Q: How does a nanobody grip a surface where exposed aromatic rings lie among charged side chains? Burying a ring is usually favorable, but burying a charge without a partner is costly. The target is 8-oxo-dGTP diphosphatase from Actinomycetes.

Target sequence: MTAHHDVAGVPVRGTAVLVGHRLPERRWYPDVWDLPGGHVEPGEDEPAALARELREEVGVVPRGPAPLARLEDGELCLSLRGVRAWDGEPRNLQPHEHDELRCVTAAGLPGLRLAHPACVGVLQRAVAGGG

Starting nanobody: QVQLQESGGGLVQPGGSLRLSCAASGFTFSNFWMSWVRQAPGEGREWVSTINFGDGQPYYADSVKGRFTIARDNVKNTLYLLMDSLKSDDTAVYYCARTYTFSGRPDYWGQGTQVTVSS

A: It has to match nonpolar surfaces while supplying polar partners for the groups it takes out of water. The structures and binding outcomes here are all predictions, with no measurements behind them. Numbering runs sequentially along each chain, without an antibody scheme. Each variant is compared with the template, the best design so far.

Q: What do N31W in CDR1 and T101H in CDR3 do?

A: They bring a predicted gain and become the template. The starting nanobody has no reliable placement, but this one does. W31 lies against target E72, D73, H116 and P117, while H101 fits among target R22, Y29, D34 and A115 and hydrogen-bonds to D34. A polar ring plausibly suits that charged pocket, though either mutation could be responsible.

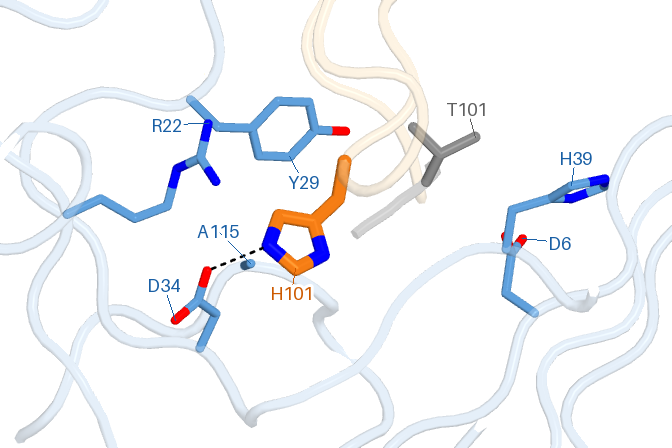
T101H is shown near target R22, Y29, D34 and A115, with the old side chain gray, the new one orange and target residues blue. Throughout, dashed lines are the polar contacts of just the one model drawn; the text goes by what most predictions agree on, which may be fewer bonds.

Q: What about W33G in CDR1 with T99I in CDR3?

A: This is a poorer predicted binder, so the template stays. W33 covers target Y29, P30 and V32, and T99 touches target W28 and Y29. The variant has no dependable pose. Removing a large ring with nothing to cover for it may be the cost.

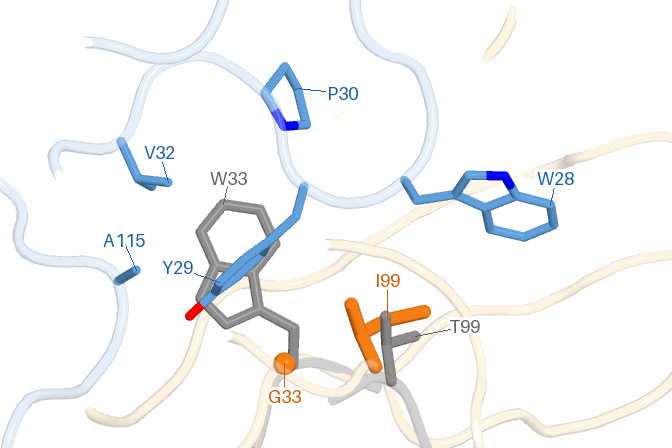
T99I and W33G are shown with target W28, Y29, P30 and V32.

Q: And T99I with R105G, both in CDR3?

A: The pair gives a predicted gain, and both are kept. Like threonine, I99 rests on target W28 and Y29 and makes a backbone hydrogen bond to Y29. G105 gives up most of arginine's contact with W28. Elsewhere, H101 gains a backbone bond to target Y29 as W33 loses one, and S103 bonds to target H4. Isoleucine may suit the aromatic surface, but its effect is not isolated.

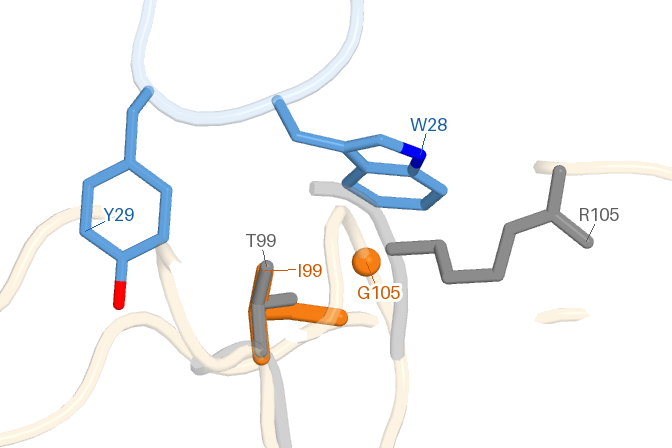
T99I and R105G appear beside target W28 and Y29.

Q: How do F53N in CDR2 and D107R in CDR3 fare?

A: They produce a predicted loss. F53 lies on target A115 and P117, whereas asparagine keeps P117 and trades the A115 packing for a hydrogen bond to its backbone. R107 still bonds to target H4 but no longer packs there. Target D73 gains a salt bridge to binder R98 and loses its bonds to binder T28. The new polar links apparently fail to repay what is lost.

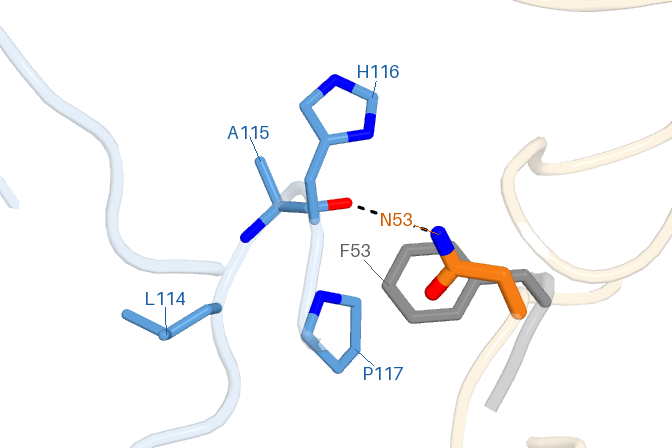
F53N is shown against target L114, A115, H116 and P117.

Q: What happens with W33G, F53H, H101P and S103G, spread over all three loops?

A: The predicted loss is large. H53 bonds to the backbone of target L114 and A115, but G33 retains none of tryptophan's packing, and G103 drops the bond to target H4. P101 touches only target Y29 and cannot donate a hydrogen bond to D34. Emptying that pocket is a likely contributor.

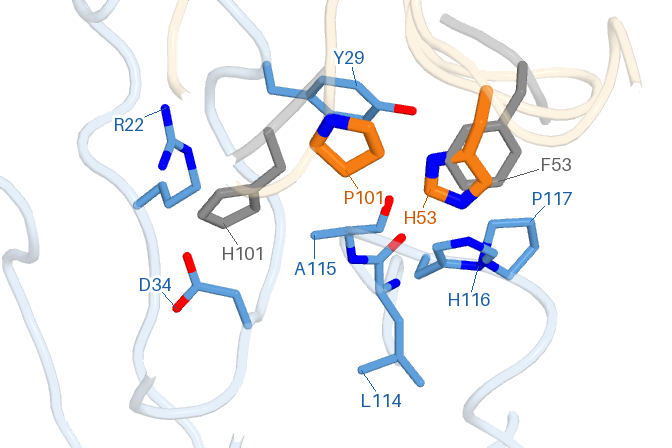
F53H and H101P are shown with target R22, Y29, D34, L114, A115 and P117.

Q: What of T28V, F53W, I99E and Y100R?

A: That is a far poorer predicted binder, with no reliable placement. In the template, binder T28 in CDR1 bonds to target D73, and Y100 in CDR3 bonds to target D6 while touching H4 and L76. Valine lacks the hydroxyl, arginine replaces the ring, glutamate brings charge to the aromatic patch and W53 adds bulk. Any of these could hurt.

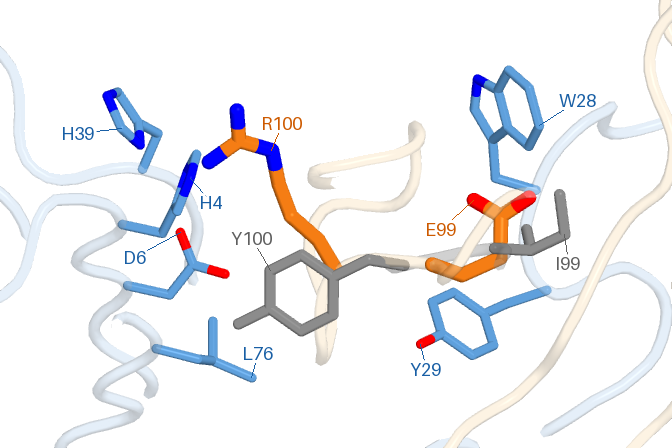
Y100R and I99E appear with target H4, D6, W28, Y29 and L76.

Q: What does F32Y in CDR1 do alone?

A: It makes a better predicted binder and joins the template. Phenylalanine rests on target L76, while tyrosine only grazes L76 and D73. Target H116 exchanges contact with binder W31 for contact with F53. A hydroxyl may suit the acidic neighborhood, but the contacts do not clearly explain the gain.

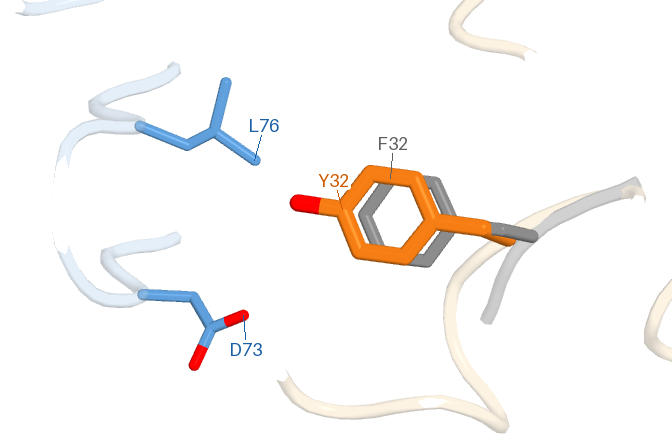
F32Y is shown beside target D73 and L76.

Q: How about T50F in CDR2 with G104P in CDR3?

A: The result is a predicted loss. Threonine scarcely reaches target W28, whereas F50 covers both W28 and P30. Position 104 remains marginal, yet H101 loses its backbone bond to target Y29, and F102 leaves target L78. Proline may restrict CDR3 in a way that outweighs the added packing.

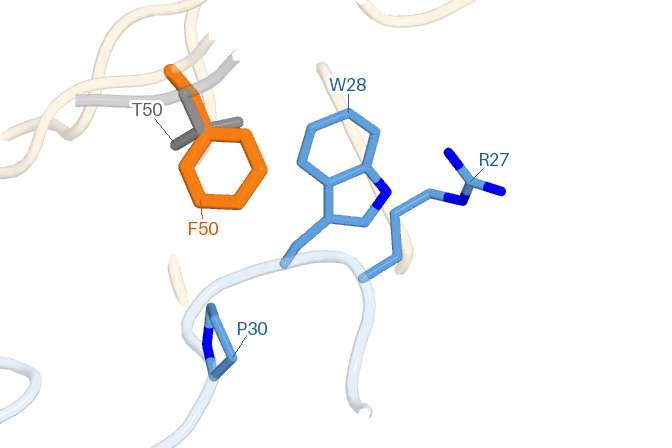
T50F is shown with target R27, W28 and P30.

Q: And T50F with its CDR2 neighbor N52I?

A: Here the predicted loss is large. F50 again covers target W28 and P30, but I52 loses asparagine's faint contact with target R113. The salt bridge from binder D55 to R113 disappears, as does the contact of framework W47 with target R27. This pair alone cannot show which mutation is at fault.

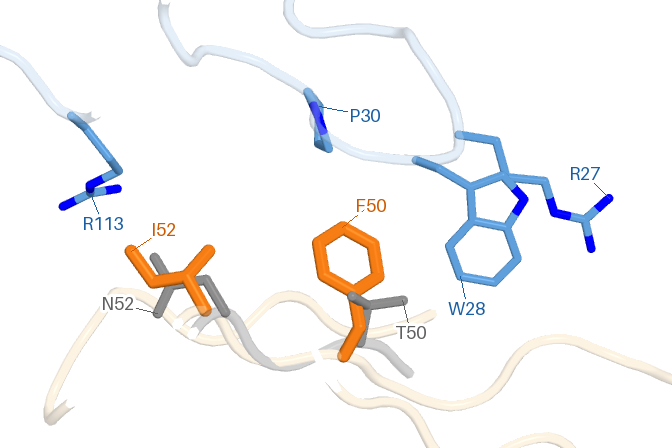
T50F and N52I appear near target R27, W28, P30 and R113.

Q: What follows from F27R and T28K in CDR1, together with D55V and G104M?

A: Predicted binding falls sharply, and the pose shifts. M104 reaches target R22, Y29 and V32, and the new arginine meets target G74 and E75. However, K28 loses threonine's bonds to target D73, and V55 swaps the R113 salt bridge for contact with target P117. The new contacts seem to come at the expense of the old fit.

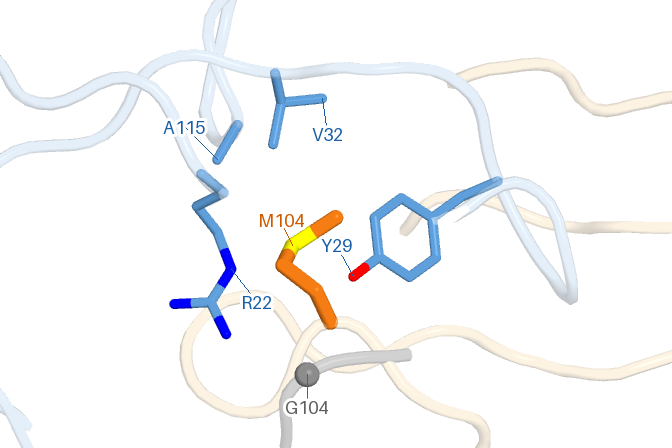
G104M is shown with target R22, Y29 and V32, the old binder overlaid on the new pose.

Q: What does N52I do by itself?

A: It causes a large predicted loss, with no help from T50F. I52 finds no stable target contact, D55 again loses target R113, and I99 loses its backbone bond to target Y29. Since asparagine hardly touches the target, a branched nonpolar residue here probably disturbs how CDR2 sits.

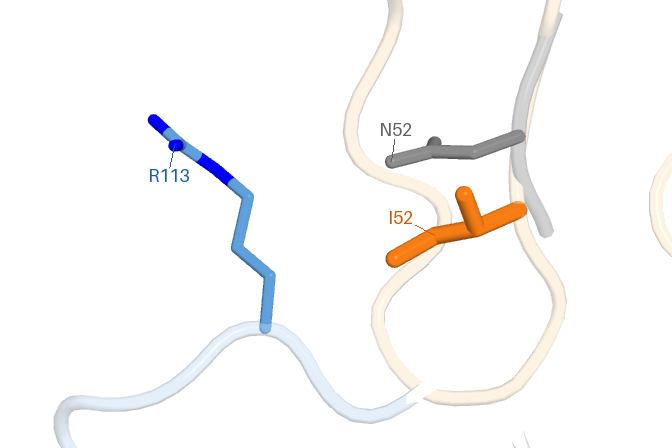
N52I is shown near target R113.

Q: What about W33Y with D107L?

A: This variant is a poorer predicted binder. Y33 keeps tryptophan's contacts, reaches target R113 and adds hydrogen bonds to target Y29 and P30. L107 touches target H4, as aspartate does. Meanwhile I99 loses its bond to target Y29, and Y100 its bond to target D6, so losses in CDR3 may outweigh the local additions.

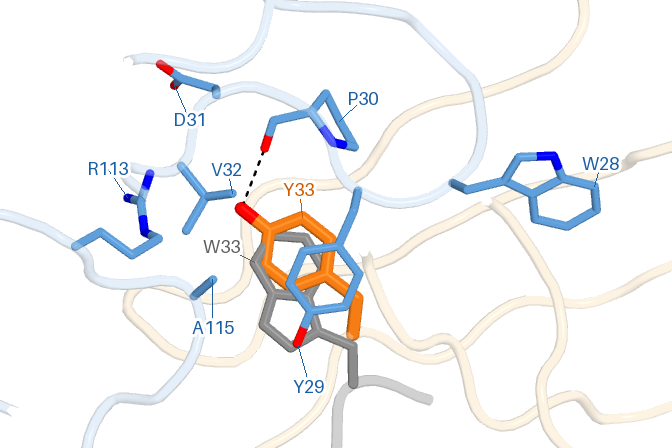
W33Y appears with target Y29, P30, V32 and R113.

Q: How do D55E, Y59F, F102T and D107N turn out?

A: They give a large predicted loss and no trustworthy pose. Three are modest changes at residues that meet target R113, P30 and H4. F102T is more drastic, removing a CDR3 ring that spans target D6, A8, G37, G38 and L78. It is the natural suspect, though not tested alone.

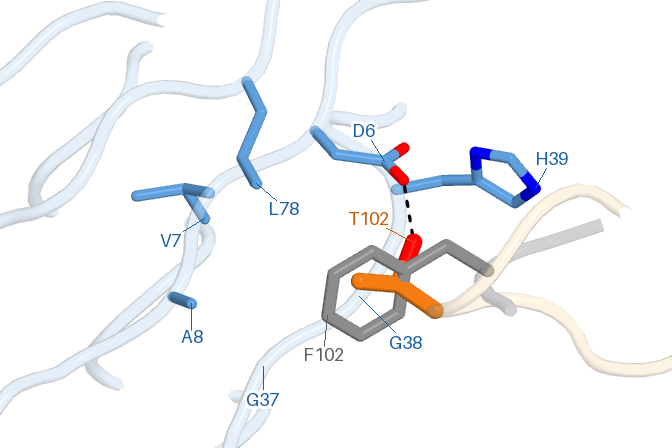
F102T is shown among target D6, A8, G37, G38 and L78.

Q: And W31N, I99W, Y100K and P106W?

A: This is a much poorer predicted binder that cannot be placed reliably. It removes the rings that meet target D73 and P117 from position 31, and target D6 and L76 from position 100. It also puts two tryptophans where smaller residues already touch target W28. Both lost packing and crowding are plausible.

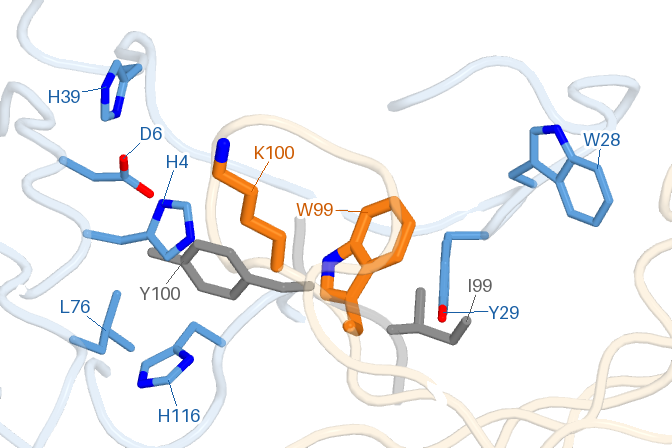
Y100K and I99W are shown with target D6, W28, Y29, L76 and H116.

Q: What comes of W31N, N52L, H101V and G104P?

A: A large predicted loss, with a shifted pose. N31 bonds to target D73, but binder T28 stops doing so. V101 gains a backbone bond to target R22 while losing histidine's links to D34 and Y29. L52 and P104 only brush the target. Losing polar side chains at 52 and 101 may matter, but the effects cannot be separated.

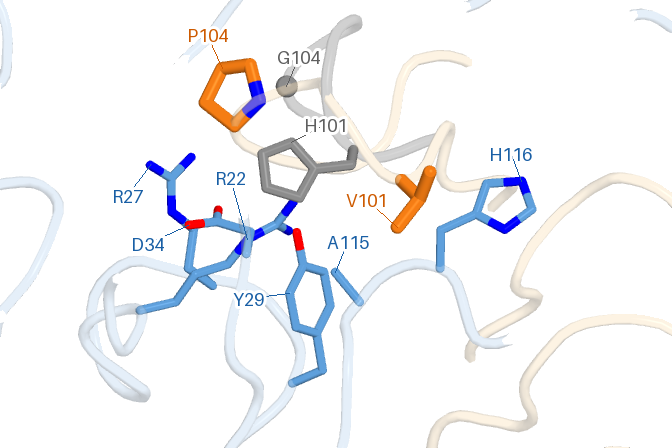
H101V and G104P appear with target R22, Y29, D34, A115 and H116.

Q: What about W33G with T50F, N52Q and Q57P in CDR2?

A: The predicted gain is large, and all four enter the template. G33 gives up tryptophan's packing and makes a backbone bond to target Y29. F50 now covers target W28, Y29 and P30, and Q52 reaches target Y29 and V32. P57 loses glutamine's contact with target R113, and the D55 salt bridge goes too, but the backbones of binder F53 and G56 bond to R113.

W33G and T50F each appear in losing variants, so they probably cooperate here: glycine frees space, and F50 and Q52 take over the surface that tryptophan covered.

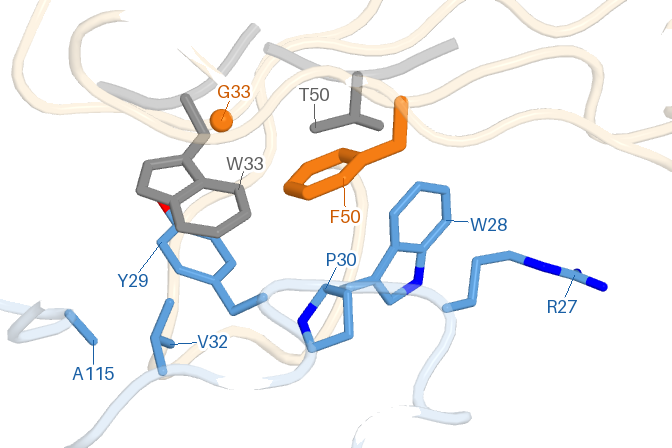
W33G and T50F are shown with target W28, Y29, P30 and V32.

Q: Which design is best overall?

A: That one, a far better predicted binder than the start. It carries N31W, F32Y, W33G, T50F, N52Q, Q57P, T99I, T101H and R105G.

Final nanobody: QVQLQESGGGLVQPGGSLRLSCAASGFTFSWYGMSWVRQAPGEGREWVSFIQFGDGPPYYADSVKGRFTIARDNVKNTLYLLMDSLKSDDTAVYYCARIYHFSGGPDYWGQGTQVTVSS

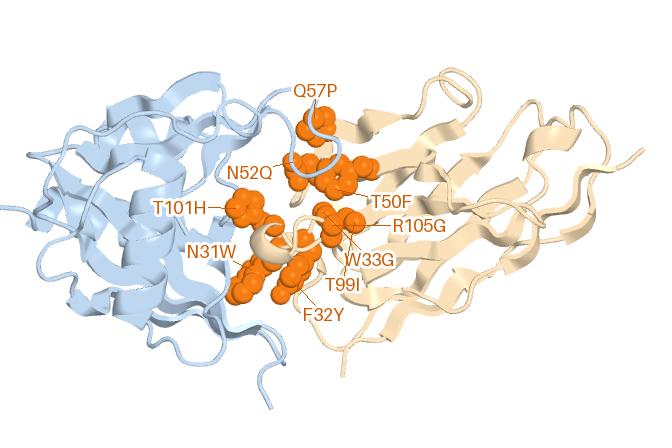
The whole complex shows the target in pale blue and the binder in pale orange, with side chains that differ from the start as orange spheres.

Q: So what does this target want from a binder?

A: The predictions favor broad, mostly nonpolar cover over target W28, Y29, P30 and V32. Binder W47, F50, Y59, I99 and P106 supply it, along with polar Q52 and a glycine at 33 that seems to make room. They also favor rings at binder 53 and 102, the first against target A115 and P117, the second against target A8, G37, G38 and L78.

The target's acidic groups are met by hydrogen-bond donors: binder H101 for D34, Y100 for D6, and T28 and Y32 for D73, with W31 packed alongside.

The clearest thing to avoid is isoleucine at 52. Combined mutations also argue, less directly, against stripping the rings from 31 or 100 to 102, putting charge or extra bulk at 99, replacing T28 or G104, and removing W33 without covering the surface it leaves.